Mutations in a minibinder directed at a GrpB family protein

The binder covered a target surface made up of a tyrosine- and glycine-containing loop, the neighbouring strands, a helix bearing lysines and an aspartate, and the charged N-terminal segment. The target was a GrpB family protein from Gammaproteobacteria, possibly a single domain of it, and the binder was a helical protein of 88 residues. All structures and binding effects described here were computed and would need testing by experiment.

Target sequence: MRERSREQGMYIYPYNHDWPHDFQEEAKLIRSIYVGSIQLNHIGSTAVEGLCAKNCIDILGVVTNLEDVRENLQNLERIGYHHKGSYGIEGRAYFSKQKRKVHFHIFPVGHHAIRTHLGFVETMCANPSLVQKLNKLKTQLHSKYPQDKDAYQKEKAVFYAEIQKKL

Starting binder sequence: NKEEEEVKKIVKSEELREKVEEELNYLIEKYEPFLEIDPQAAYERMEELLEEFLGEVLKETLSKKEREKLKDVLMKILEKRLKEKQKQ

Each variant was made from the best design so far, initially the starting binder, and compared with it. Mutations always refer to the binder.

1. In E18K+E47D, E18 in helix 2 had no steady target contact, whereas E47 in helix 3 formed a salt bridge with target K84 and both hydrogen-bonded to and packed against target Y87. Predicted affinity fell. D47 kept these interactions, but binder Q40 lost its packing against Y87, so the shorter acid may have shifted the local fit.

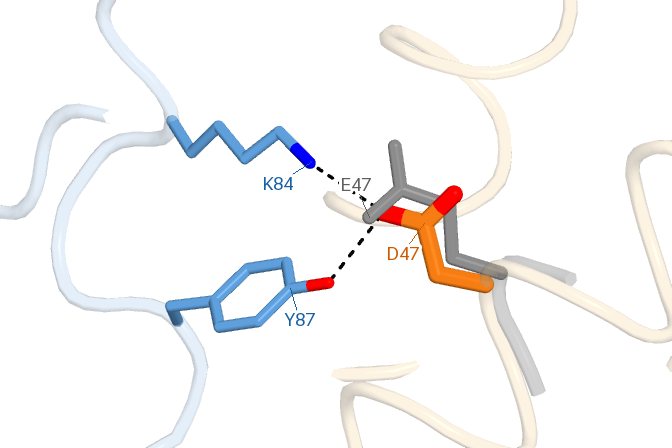
E47D beside target K84 and Y87, with the old side chain gray, the new one orange and target residues blue. The close-ups each come from a single predicted structure, whose polar contacts are dashed; some don't hold up in repeat predictions, and the text doesn't count them.

2. E52V+K80M replaced a helix 3 glutamate paired with target R4 and a helix 4 lysine without steady contacts. Predicted affinity was essentially unchanged, and the starting design was kept. V52 lay against target R2 and R6, perhaps offsetting the lost salt bridge, while M80 found no partner.

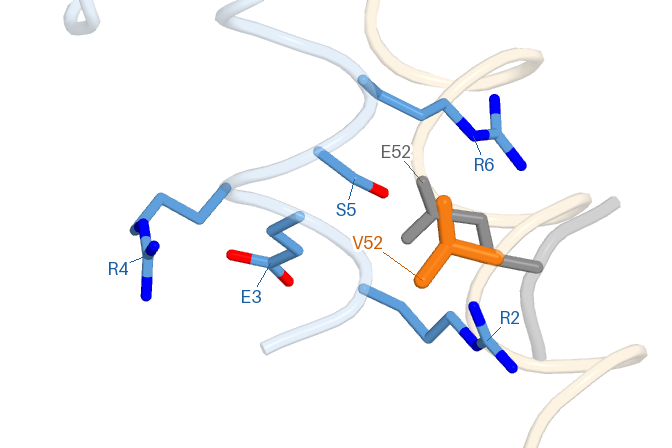
E52V with target residues R2 through R6.

3. E48Q+E56K removed two helix 3 acids that formed salt bridges with target K149 and R2, respectively. The pair was predicted to weaken binding. Q48 only grazed K149 and K56 had no lasting contact, suggesting that at least one of the charge pairs was useful.

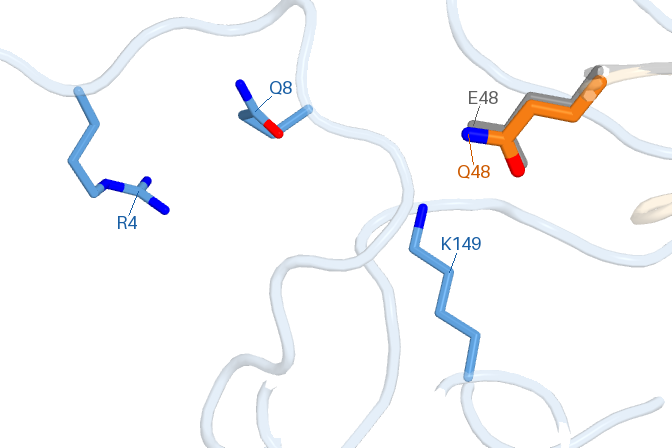
E48Q with target R4, Q8 and K149.

4. E18K+L49K combined the helix 2 mutation from variant 1 with replacement of a helix 3 leucine that brushed target R2 and R4. Predicted affinity rose, and this became the best design so far. Neither lysine made a steady contact in this model, so direct interactions did not explain the gain, and neither mutation could be credited alone.

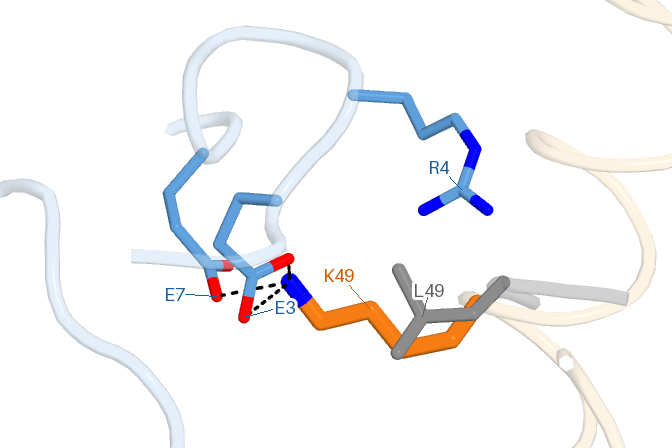
L49K with target E3, R4 and E7.

5. A41L+E44K altered helix 3, where A41 rested on target Q153 and E44 lay at the edge of contact with target K54, Y87, Y94 and H103. Predicted affinity fell sharply, and the binder could not be placed with confidence. Leucine may have crowded a space suited to alanine, or the new lysine may have been repelled by K54.

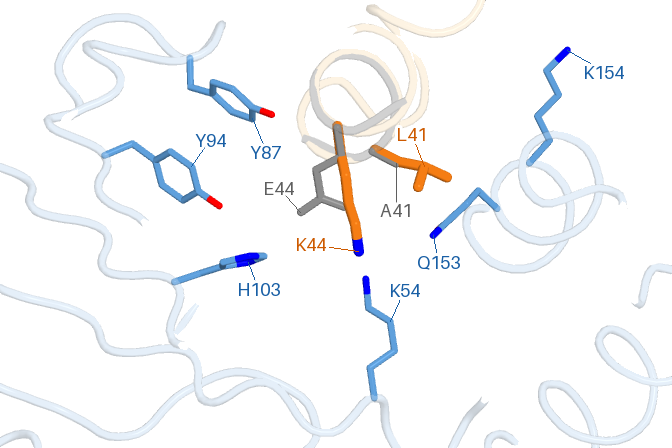
E44K and A41L overlaid on the earlier design's pose, with target K54, Y87, Y94, H103, Q153 and K154.

6. Y31V+Y43I replaced two tyrosines. Y31 in helix 2 hydrogen-bonded to and packed against target D150, while Y43 in helix 3 lay on target Y87 and G88, with a backbone hydrogen bond to Y87. Predicted affinity was much lower. V31 lost contact, I43 kept the packing without the hydrogen bond, and binder M75 came off Y87. The smaller side chains probably loosened both patches, despite new contacts by binder R45 and E79.

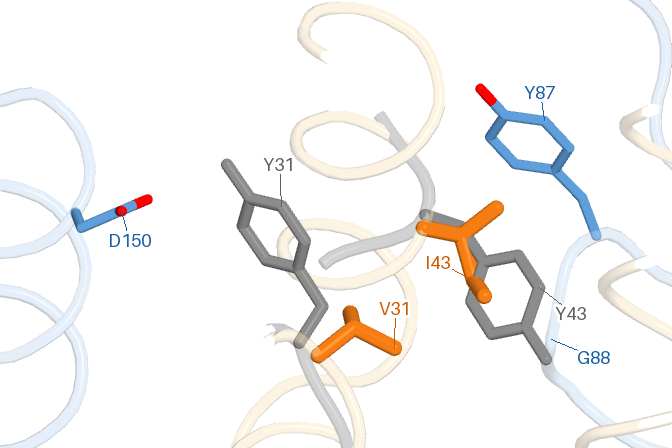
Y43I and Y31V with target Y87, G88 and D150.

7. In Y26F+D38V, Y26 in helix 2 had no steady contact in the best design so far, and the loop residue D38 lightly touched target Q153 and A157. The variant was predicted to weaken binding greatly. The new residues' contacts were no different, but binder F34 moved from target Q153 and K154 to D150, and binder Q40 lost its packing on target Y94. An altered loop between helices 2 and 3 was one possible cause.

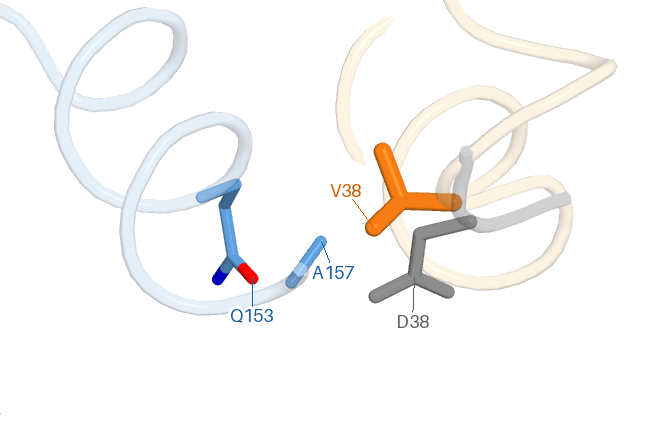
D38V with target Q153 and A157.

8. E23D+E47L shortened a helix 2 acid with no steady partner and replaced the glutamate that engaged target K84 and Y87. Predicted affinity fell steeply, and no reliable binding pose emerged. Leucine could supply neither the salt bridge nor a side-chain hydrogen bond, which made E47L the likelier cause.

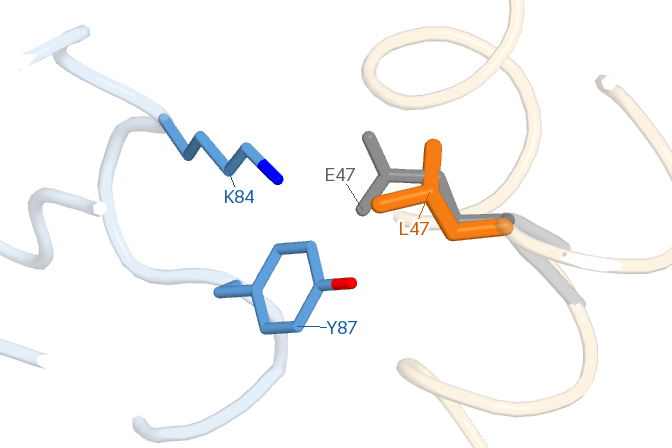
E47L superimposed on the earlier design's pose, with target K84 and Y87.

9. R45M+K49Q neutralized two helix 3 positions. R45 formed a salt bridge with target D150 and packed against the like-charged target K149, whereas K49 had no steady contact. Predicted affinity was far lower. M45 merely packed against D150, and Q49 made no stable contact. Losing positive charge near target D150 and the acidic E3 and E7 plausibly outweighed any relief of repulsion from K149.

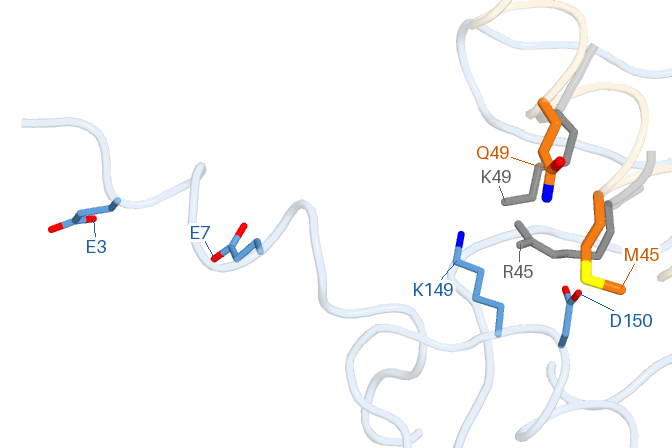
R45M and K49Q with target E3, E7, K149 and D150.

10. F34L+V73A reduced the helix 2 phenylalanine lying against target Q153 and K154, along with a helix 4 valine that lacked steady contacts. Predicted affinity stayed about the same, and the variant was not adopted. L34 retained only Q153, but binder I37 and D38 now packed on target A157 and binder E23 paired with target R2, possibly compensating.

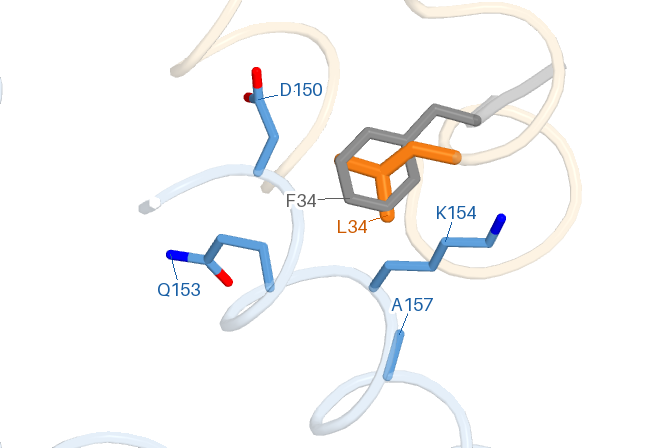
F34L with target D150, Q153, K154 and A157.

11. In K30R+D72N, K30 in helix 2 was paired with target D150, and D72 in helix 4 hydrogen-bonded to and packed against target H82. Predicted affinity was lower. R30 preserved the salt bridge, but N72 lost H82, suggesting that the histidine preferred a charged carboxylate to an amide. Contacts also shifted at binder E79 and K83.

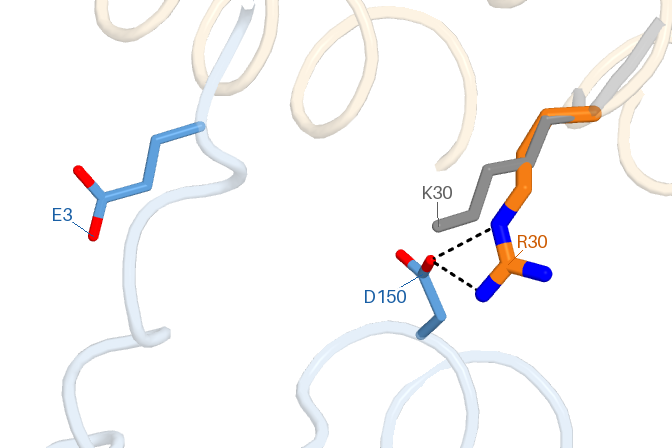
K30R with target E3 and D150.

12. E23R+E79K reversed two charges. E23 had no steady partner, while E79 in helix 4 hydrogen-bonded to target S86 and the G88 backbone and packed against target Y87. A large fall in predicted affinity followed. Neither new residue held a contact, and binder M75 lost Y87. Lysine cannot accept hydrogen bonds through its side chain, which probably loosened helix 4 from the loop.

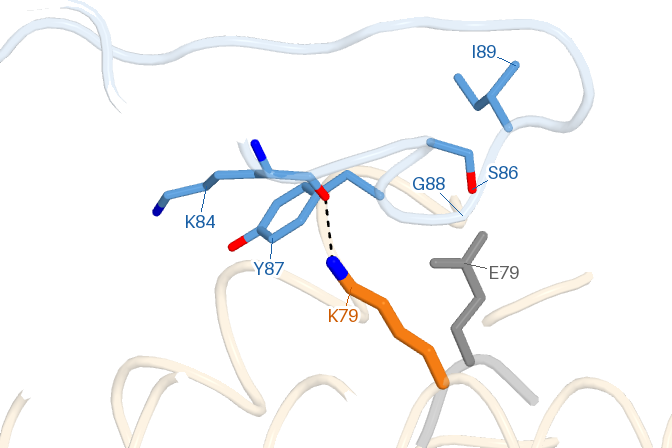
E79K with target K84, S86, Y87, G88 and I89.

13. I37L+P39I changed an isoleucine in helix 2 that grazed target K154 and A157, and a proline at the start of helix 3 with no steady contact. The pair was predicted to strengthen binding and was carried forward. L37 packed against K154, and I39 against target G88 and I89. Added nonpolar contact on both sides likely helped, although the two contributions were not separated.

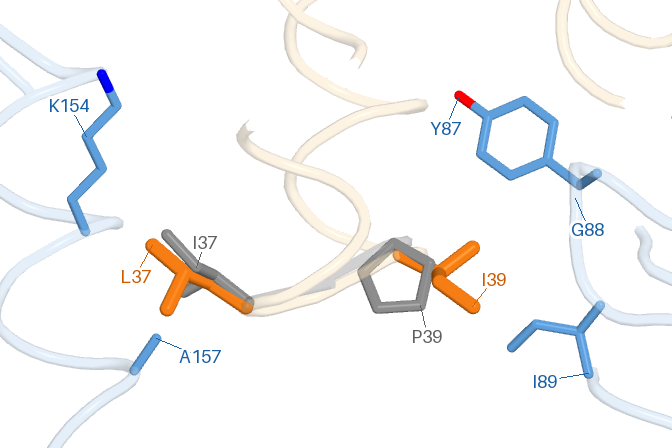
P39I and I37L with target Y87, G88, I89, K154 and A157.

14. E47W+E52K replaced the glutamate bound to target K84 and Y87, together with E52, which by now had no steady contact. Predicted affinity was much lower, with no dependable placement of the binder. Like leucine, tryptophan removed the charge facing K84, and its bulk may also have interfered. A contribution from K52 could not be excluded.

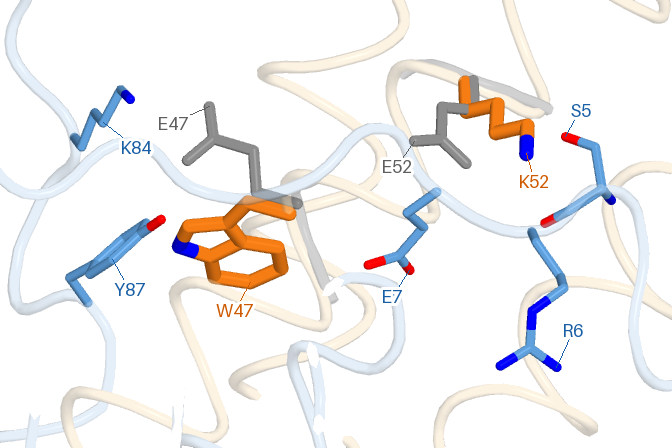
E47W and E52K overlaid on the earlier design's pose, with target S5, R6, E7, K84 and Y87.

15. E44Q+E79R removed the acid loosely adjoining target K54, Y87, Y94 and H103, and the acid that engaged target S86, Y87 and G88. Predicted affinity fell heavily, and the pose became uncertain. As in variant 12, a positive residue at binder position 79 probably suited the loop poorly, though neutralizing E44 may also have mattered.

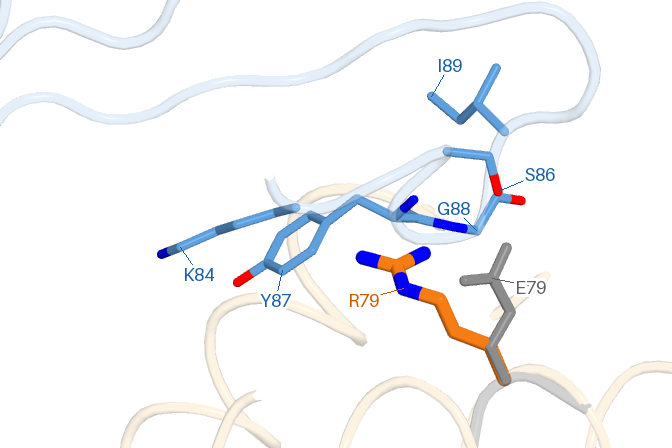
E79R superimposed on the earlier design's pose, with target K84, S86, Y87, G88 and I89.

16. E48T+E79Q replaced the partner of target K149 and the same loop-binding glutamate with neutral residues. Predicted affinity fell. T48 lost contact, whereas Q79 hydrogen-bonded to target S86 and the backbone of Y87 and G88, and still packed on Y87. The missing K149 salt bridge, also lost in variant 3, was a plausible cause, as was the lost charge at position 79.

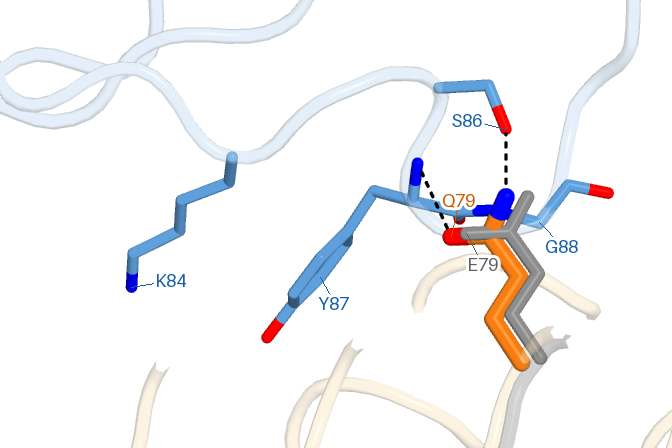
E79Q with target K84, S86, Y87 and G88.

The best design overall was variant 13, which carried E18K+I37L+P39I+L49K. Its predicted affinity was far higher than that of the starting binder, and its interface was modelled with confidence. In this model, binder K49 and R45 formed salt bridges with target E7, and binder K30 with target E3 and D150.

Final binder sequence: NKEEEEVKKIVKSEELRKKVEEELNYLIEKYEPFLELDIQAAYERMEEKLEEFLGEVLKETLSKKEREKLKDVLMKILEKRLKEKQKQ

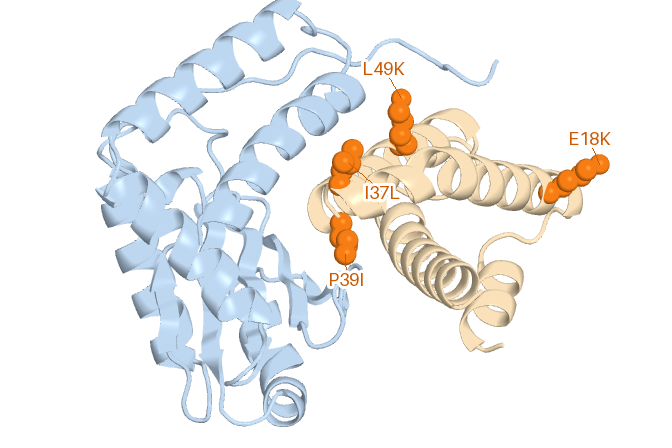
The final complex, with the target pale blue, the binder pale orange and side chains differing from the start shown as orange spheres.

Although mutations were only tested in pairs, the predictions favored a binder that surrounded target Y87 and its loop. Binder E47 paired with target K84, E79 hydrogen-bonded to the loop, and Y43, M75 and I39 supplied aromatic and nonpolar packing. On the neighbouring strands and loop, binder D72 met target H82, and Q40 met target R92 and Y94. Along the target helix, the predictions favored an acid at binder position 48 for K149, positive residues at 30 and 45 and a tyrosine at 31 for D150, and nonpolar side chains at 34 and 37 for Q153 and K154. A lysine at binder position 49 complemented target E7.

On this evidence, the changes to avoid were shortening E47 or making it hydrophobic, placing a positive charge at 79, removing the charges at 44, 45, 48 or 72, and shrinking the two interface tyrosines. Enlarging A41 and making D38 hydrophobic also accompanied large predicted losses, whereas valine at 52 and leucine at 34 appeared to be tolerated.